# Substitutions in a minibinder against an Adineta steineri LIM protein

The target is the LIM zinc-binding domain-containing protein from Adineta steineri.

Target sequence: MYKQLAFFRKHEINEVKRFIKQQNNAFGYGSITKLSHSQSPTSCRGCQQLIDLGSPCIYMTRPDDYSNLCHPQCFTCTQCKEFLIDLMYFKNNDQLYCERHHVDLYKPRYINCEQVCILLKKNFHT

Starting binder sequence: SLLAIVLDALQTARRARALIRRIERMLASPEASDEDREFLELLLRFVKRMHKNAKKREARERRRAQ

Modelled complex:
């Protein structure tokens, strides 16, 4: 068990630390709210259409920019299009993700293990 | 790579729980250095959060299928 950490180089540990930090820094909660009758029209962050006064909307708690409101139907994961469960969202490049699909953005592209083995055999047999 | 192992574990609640148990065994060992414990505790907190959320999501998916 301890041997498994000893087998990983320090840069691999640092890579995981960086990933965790990126996930935590992207994280936020939404809140259900309503625009008051006296407010100026406000655009949905997701669809750019105006949000009806008095209708429920989602206020996103991370104050990254001015447009932190969206329709409930627009508060969805960019990848799977599902509503963001428990009002949890992860923001990356101005897009919203659920936790699973935000993690997937950091998944390296894998060459099939058999294809990698073939490439290594060619490189080491000459 | 270590990141690939972590990412694979986060795909399901079952795999996340398995990683939690593995980390907890490492933390129970007196052989771990303070630096290793600090990293393992950080990782454990993160994976526990992901596990809790995966459990909630998977339970909702089962209820919807009913």
């Amino acid at each position: 068990m301890y041997k498994q950490l000893a087998f990983f180089r320090k840069h691999e540990i640092n890579e995981v630390k960086r990933f965790i930090k990126q996930q935590n820094n992207a994280f936020g909660y939404g809140s259900i709210t309503k625009l008051s009758h006296s407010q100026s029209p406000t655009s949905c962050r997701g669809c750019q259409q105006l949000i009806d006064l008095g209708s429920p909307c989602i206020y996103m708690t991370r104050p990254d920019d001015y447009s932190n409101l969206c329709h409930p139907q627009c508060f969805t994961c960019t990848q799977c299009k599902e509503f963001l469960i428990d009002l949890m969202y992860f923001k990356n490049n101005d897009q919203l993700y659920c936790e699973r699909h935000h993690v997937d953005l950091y998944k390296p592209r894998y060459i099939n293990c058999e294809q990698v083995c073939i490439l290594l055999k060619k490189n080491f047999h000459t | 790579s270590l990141l690939a192992i972590v990412l694979d574990a986060l795909q399901t609640a079952r795999r996340a729980r398995a990683l939690i148990r593995r980390i907890e065994r490492m933390l129970a060992s007196p052989e771990a250095s303070d630096e290793d414990r600090e990293f393992l505790e950080l990782l454990l907190r993160f994976v526990k959060r992901m596990h809790k959320n995966a459990k909630k999501r998977e339970a909702r998916e089962r209820r919807r299928a009913q």

All structures and outcomes here are computed rather than measured, so real binding may differ.

## Design 1: Leu10Met, Gln11Thr, Leu43Glu, Asn53Phe

The variant with Leu10Met, Gln11Thr, Leu43Glu and Asn53Phe is predicted to bind about as well as the starting binder, which remains the current lead. On the binder's third helix, Phe53 trades a hydrogen bond to target Glu99 for wider packing against target Phe27, Met88 and Phe90. Met10, on the first helix, also reaches target Val103. The added hydrophobic contact may simply offset the lost polar bond.

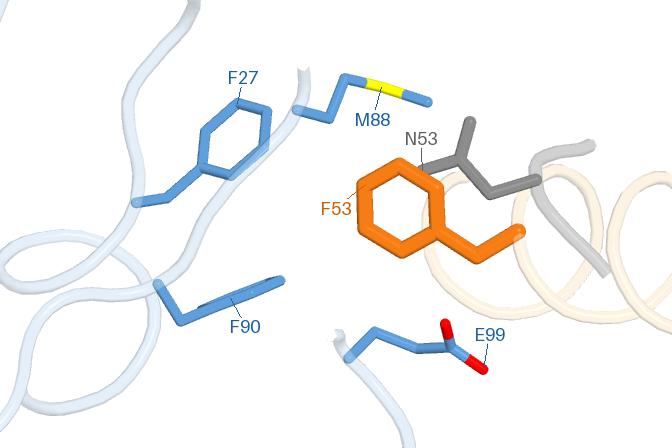
Asn53Phe beside target Phe27, Met88, Phe90 and Glu99, with the old side chain gray, the new one orange and target residues blue. The close-ups each come from a single predicted structure, whose polar contacts are dashed; only those that persist from model to model count as bonds in the text.

## Design 2: Arg22Asn, Phe39Lys

Compared with the current lead, the binder carrying Arg22Asn and Phe39Lys shows a large loss of predicted affinity. Binder Arg22 has no lasting target contact, whereas Phe39, on the third helix, rests against target Leu5, Ile13, Val16 and Lys17. A positive charge suits that mostly hydrophobic patch poorly, making Lys39 the likelier cause, although the variant cannot be reliably placed on the target.

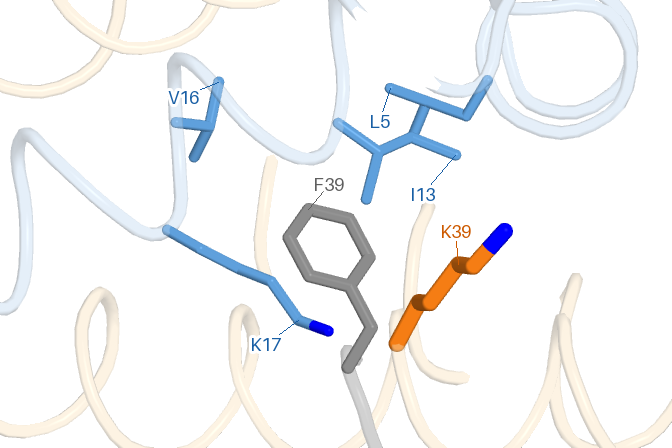
Phe39Lys with target Leu5, Ile13, Val16 and Lys17.

## Design 3: Ser33Asp, Phe39Ala, Phe46Leu, Arg60Trp

Against the current lead, the combination of Ser33Asp, Phe39Ala, Phe46Leu and Arg60Trp is expected to lose heavily on binding. Ala39 keeps only target Lys17, and Leu46, further along the third helix, keeps target Gln23 but lets go of Phe19 and Ile20. Trp60 leaves target Ile85, and the binder shifts. Removing both phenyl rings probably strips away much of the interface's hydrophobic center.

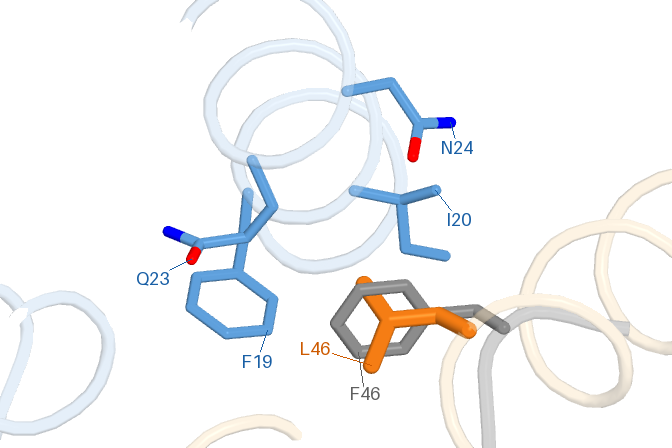
Phe46Leu with target Phe19, Ile20, Gln23 and Asn24.

## Design 4: Val6Leu, Phe46Trp

With Val6Leu and Phe46Trp, the modelled complex stays about as strong as before, and neither is kept. Leu6, on the first helix, meets target Val16 just as valine does. Trp46 still covers target Phe19 and Ile20, though no longer Gln23. Both substitutions preserve the character of the side chain, which may be why the extra bulk is tolerated.

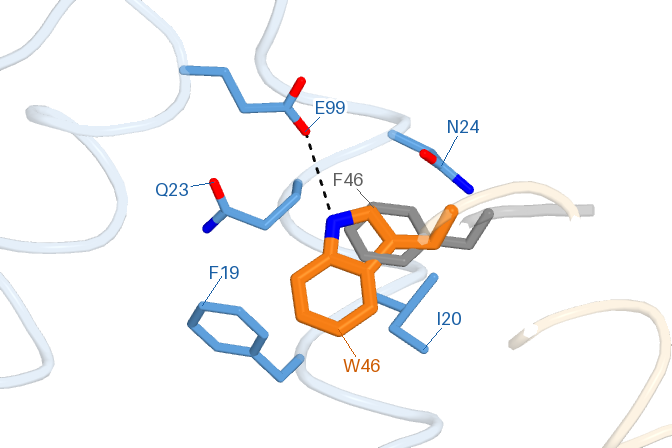
Phe46Trp with target Phe19, Ile20, Gln23, Asn24 and Glu99.

## Design 5: Leu43Trp, Arg49Leu

Leu43Trp and Arg49Leu are predicted to leave the binder far less able to bind. On the third helix, Arg49 hydrogen-bonds to target Asn24 and forms a salt bridge with target Glu99, and leucine can do neither. Leu43 only grazes target Val16 and Ile20, but tryptophan could crowd that space. No trustworthy bound arrangement emerges, and either substitution could be responsible.

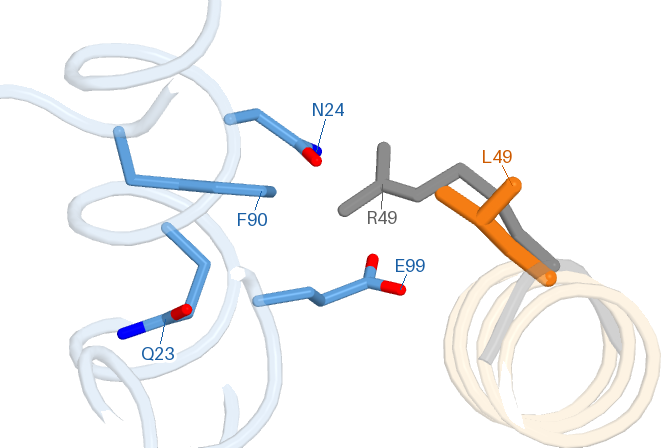
Arg49Leu, with the variant overlaid on the earlier design's pose, beside target Gln23, Asn24, Phe90 and Glu99.

## Design 6: Arg15Gly, Leu42Glu

Compared with the current lead, the binder carrying Arg15Gly and Leu42Glu shows a gain in predicted affinity, and both are carried forward. Position 15, on the second helix, has no stable target contact either way. Leu42 lies against target Ile20, while Glu42 only brushes target Lys17 and Ile20.

The binder also repositions: its Met26, Phe39 and Leu40 gather around target Phe8, while Leu2, Ile5 and Val6 give up some packing. Better burial of that ring could explain the gain, but the contacts do not show which substitution causes the move.

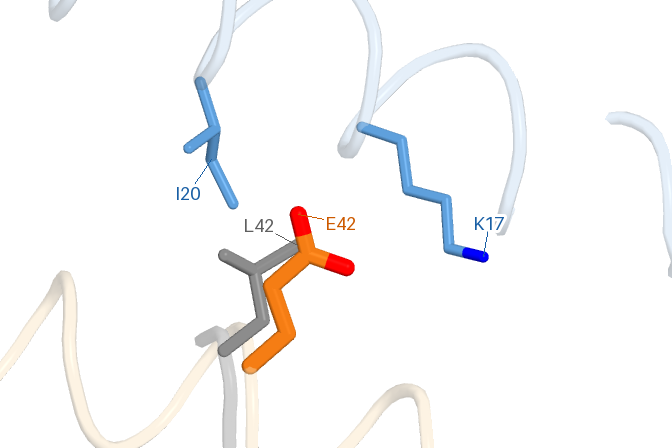
Leu42Glu with target Lys17 and Ile20.

## Design 7: Glu31Ile, Arg57Tyr

Against the current lead, Glu31Ile with Arg57Tyr is expected to lose on binding. Tyr57, on the third helix, removes a positive charge near target Arg100 and packs against both that residue and target His101, which looks attractive locally. However, loop residue 31 loses its faint contact with target Leu5, and the binder moves, taking Met26 and Phe39 off target Phe8 and Leu10 off target Phe19. The lost packing may outweigh the relieved repulsion.

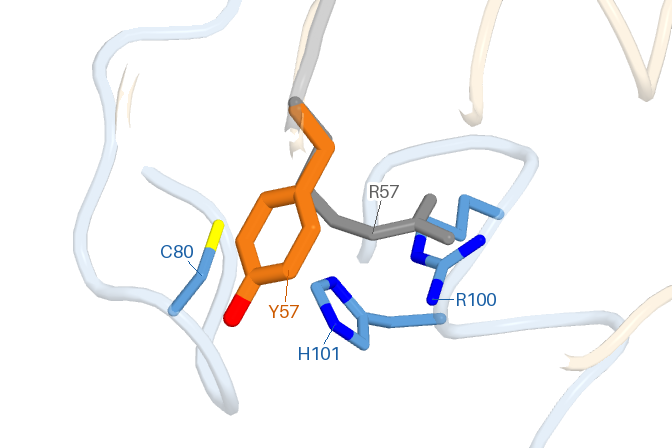
Arg57Tyr, with the old binder overlaid on the new pose, beside target Cys80, Arg100 and His101.

## Design 8: Glu31Asp, Glu42Leu

With Glu31Asp and Glu42Leu, the complex is predicted to hold about as well as before, so the current lead stays. Asp31 skims target Tyr2, Leu5 and Phe7, and the restored Leu42 leans on target Lys17. The tie suggests that the gain in design 6 does not require glutamate at position 42, although Asp31 could be masking a cost.

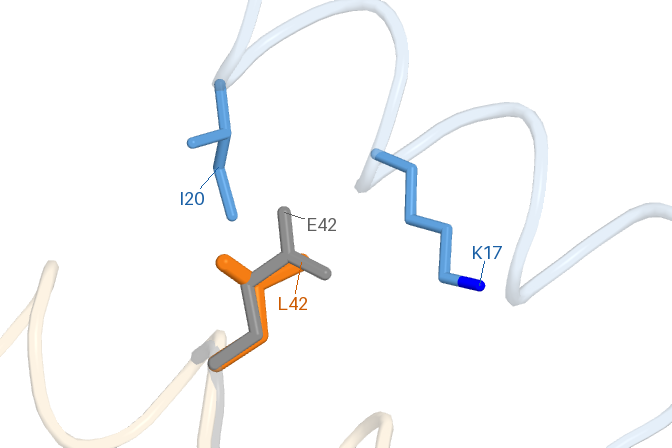
Glu42Leu, with the old binder overlaid on the new pose, beside target Lys17 and Ile20.

## Design 9: Leu40Ile, Arg49Ile, Asn53Asp

The variant with Leu40Ile, Arg49Ile and Asn53Asp is predicted to be far less able to bind. Ile40 contacts target Leu5 instead of Phe7 and Phe8, and Ile49 cannot hydrogen-bond to target Asn24. Asp53 replaces a hydrogen bond to target Glu99 with a negative charge near that residue and target Asp86. The binder shifts, and all three changes to its third helix plausibly contribute to the loss.

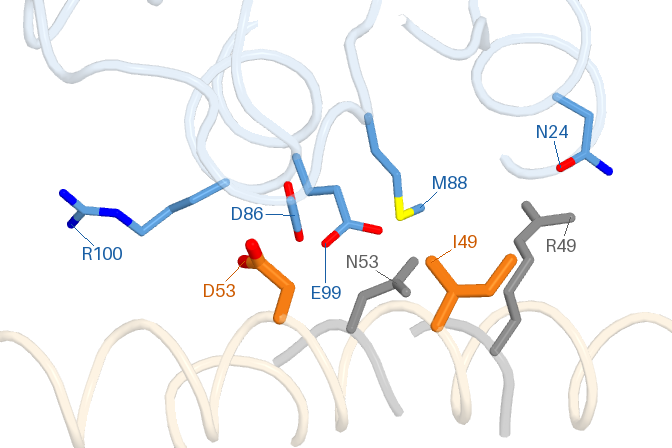
Asn53Asp and Arg49Ile with target Asn24, Asp86, Met88, Glu99 and Arg100.

## Design 10: Phe39Trp, Phe46Thr

Compared with the current lead, the binder carrying Phe39Trp and Phe46Thr shows a loss of computed affinity. Trp39 retains target Ile13, Val16 and Lys17 but swaps Phe8 for Leu5 as the binder moves. The small, polar Thr46 hardly reaches target Ile20 and Asn24, abandoning the ring's packing against target Phe19, Ile20 and Gln23. That looks like the greater cost, though it is not tested alone.

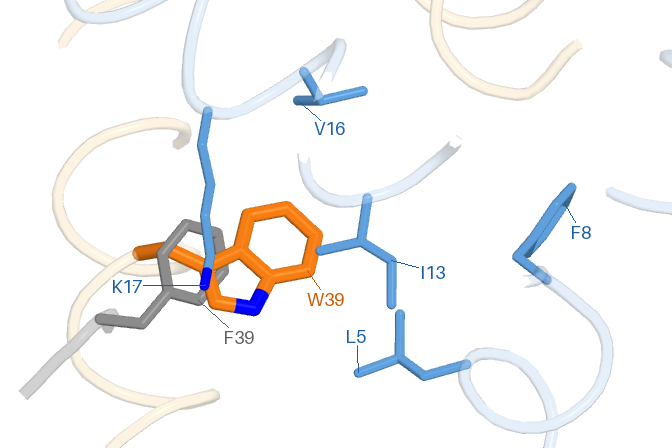
Phe39Trp with target Leu5, Phe8, Ile13, Val16 and Lys17.

## Design 11: Ser1Lys, Asp36Arg

Against the current lead, Ser1Lys with Asp36Arg is expected to lose on binding. Like serine, the terminal Lys1 scarcely meets target Glu12 and Glu15. Early in the third helix, Asp36 rests on target Phe7 and hydrogen-bonds to its backbone, whereas Arg36 bonds to the backbone of target Ala6 and Phe8. Binder Met26, Phe39 and Leu40 all release target Phe8, suggesting that the longer side chain disturbs this hydrophobic cluster.

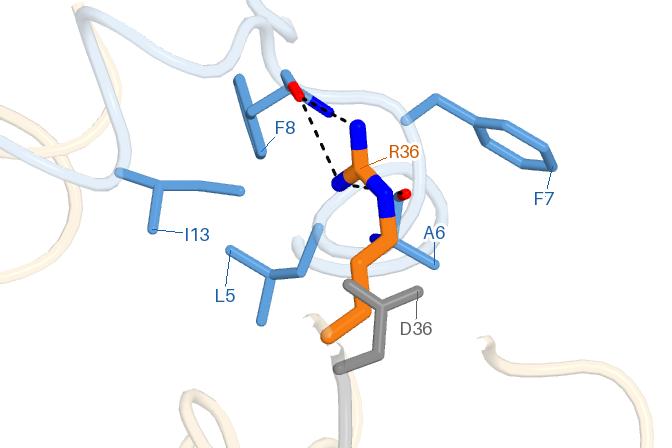
Asp36Arg with target Leu5, Ala6, Phe7, Phe8 and Ile13.

## Design 12: Leu7Pro, Glu31Asp, Arg49Lys

Owing to Leu7Pro, Glu31Asp and Arg49Lys, the modelled complex strengthens, and this design becomes the current lead. Pro7 keeps leucine's contacts with target Phe19 and Lys107, Lys49 preserves the hydrogen bond to target Asn24, and Asp31 stays peripheral.

Binder Asp8 now packs against target Lys107 and forms a salt bridge with it, while binder Leu3 leaves target Glu15. Proline often bends a helix and might help position its neighbor Asp8, but the gain belongs to the three substitutions together.

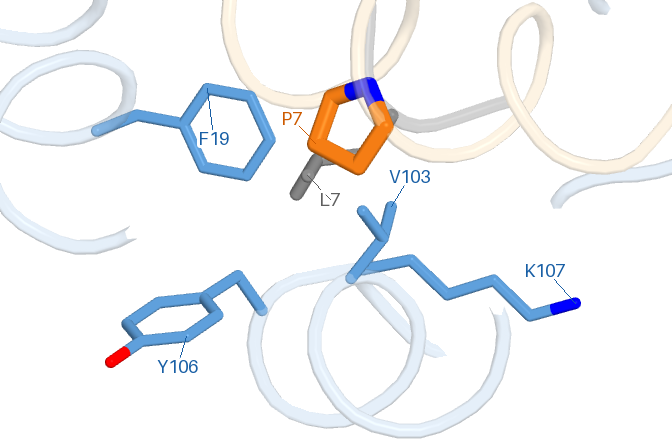
Leu7Pro, with the old binder overlaid on the new pose, beside target Phe19, Val103, Tyr106 and Lys107.

## Design 13: Ile5Ser, Asp8Phe, Phe39Lys, Glu42Met

Ile5Ser, Asp8Phe, Phe39Lys and Glu42Met are predicted to leave the binder far less able to bind, with no dependable placement on the target. In the current lead, Ile5 touches target Leu119, Asp8 pairs with target Lys107, and Glu42 lies against target Lys17. Losing the salt bridge may hurt, but Lys39 is the recurring suspect, again putting a charge where a ring meets hydrophobic surface.

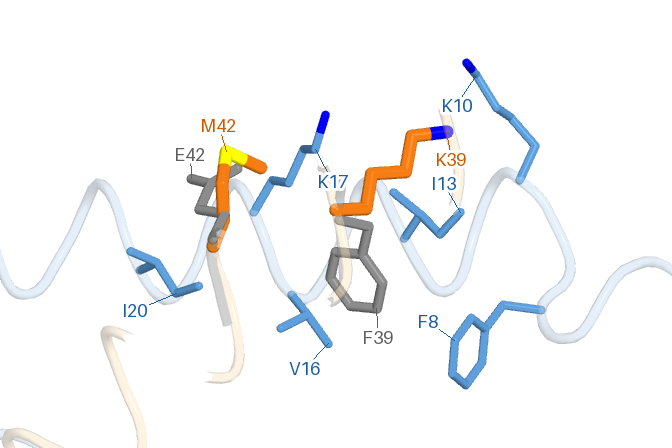
Phe39Lys and Glu42Met, with the variant overlaid on the earlier design's pose, beside target Phe8, Lys10, Ile13, Val16, Lys17 and Ile20.

## Design 14: Asp8Glu, Gln11Glu, Asp36Asn, Arg57Ser

Compared with the current lead, the binder carrying Asp8Glu, Gln11Glu, Asp36Asn and Arg57Ser shows a large loss of predicted affinity. Glu8 and Glu11 form salt bridges with target Lys107, Asn36 hydrogen-bonds to the backbone of target Phe7 and Phe8, and Ser57 bonds to target Asp86. In exchange, positions 11 and 57 stop packing against target Arg100, and binder Lys49 loses target Asn24. These contacts do not readily explain so large a drop.

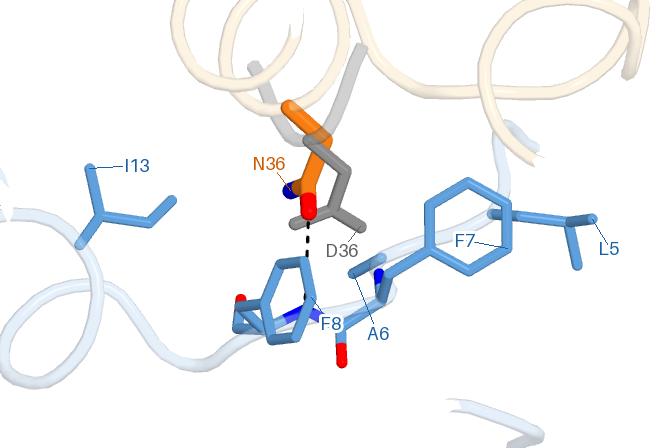
Asp36Asn with target Leu5, Ala6, Phe7, Phe8 and Ile13.

## Design 15: Leu2Arg, Arg60His

Against the current lead, Leu2Arg with Arg60His is expected to lose on binding. At the start of the first helix, Arg2 keeps target Phe8 and hydrogen-bonds to the target Phe7 backbone, but gives up leucine's packing against target Glu12 and Val16. His60 stays on target Ile85 without arginine's salt bridge to target Asp86, as fits a mostly neutral side chain. Either loss could matter.

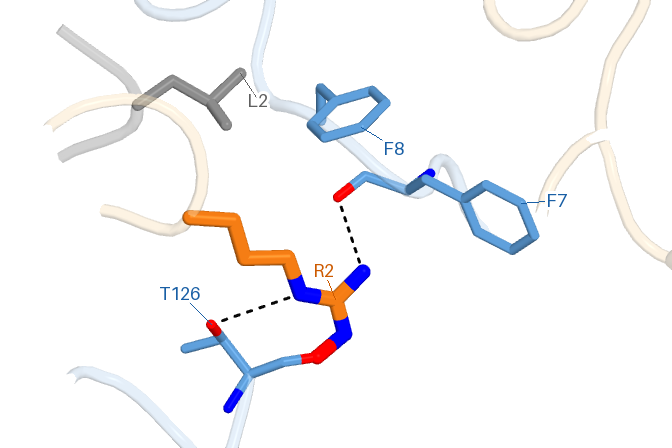
Leu2Arg, with the old binder overlaid on the new pose, beside target Phe7, Phe8 and Thr126.

## Design 16: Leu3Gln, Arg14Glu, Ala16Arg, His51Arg

Owing to Leu3Gln, Arg14Glu, Ala16Arg and His51Arg, the complex is predicted to strengthen, and all four are kept. Only position 3 consistently touches the target, moving from target Phe19 to Glu15, a reasonable neighbor for a polar amide. Binder Val6 and Leu10 gain packing against target Val16 and Val103, respectively, although binder Arg60 loses its salt bridge. A better-seated first helix may be the reason, and the other three substitutions could act through the binder's own fold.

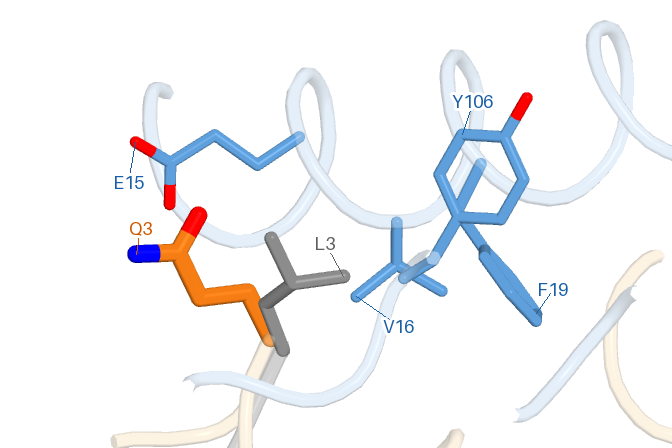
Leu3Gln with target Glu15, Val16, Phe19 and Tyr106.

## The final binder and what the predictions favor

Design 16 is the best overall and is predicted to bind far better than the start. It carries Leu3Gln, Leu7Pro, Arg14Glu, Arg15Gly, Ala16Arg, Glu31Asp, Leu42Glu, Arg49Lys and His51Arg.

Final binder sequence: SLQAIVPDALQTAEGRRALIRRIERMLASPDASDEDREFLEELLRFVKKMRKNAKKREARERRRAQ

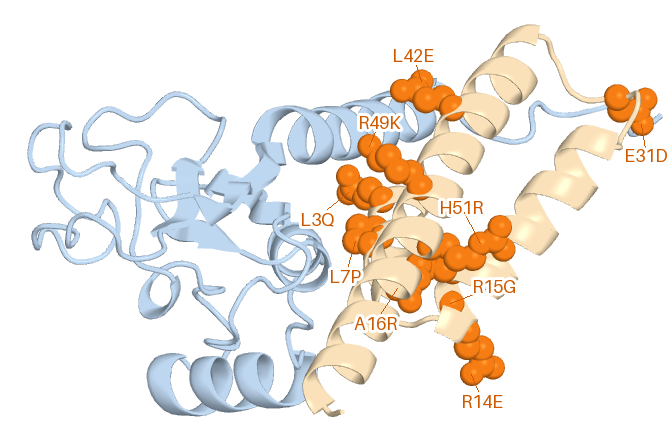
The whole final complex, with the target pale blue, the binder pale orange and side chains that differ from the start as orange spheres.

The predictions favor an aromatic center on the binder's third helix: Phe39 against target Phe8, Ile13, Val16 and Lys17, and phenylalanine or tryptophan at position 46 over target Phe19 and Ile20. Beside it, hydrophobic Met26 and Leu40 cover target Phe7 and Phe8, with the short Asp36 bonding to the target backbone. On the first helix, Leu2, Val6, Pro7 and Leu10 extend the nonpolar surface across target Val16 and Phe19.

Around that center, they favor matched polar groups: lysine or arginine at binder position 49 for target Asn24, a neutral residue such as Asn53 for target Glu99, Asp8 for target Lys107, and Arg60 near target Ile85 and Asp86.

Because the substitutions come in groups, these preferences remain inferences. The changes that appear best avoided are a charged or tiny side chain at binder position 39, a small nonaromatic one at 46, a hydrophobic one at 49, an acid at 53, and anything that pulls the binder's hydrophobic cluster off target Phe8.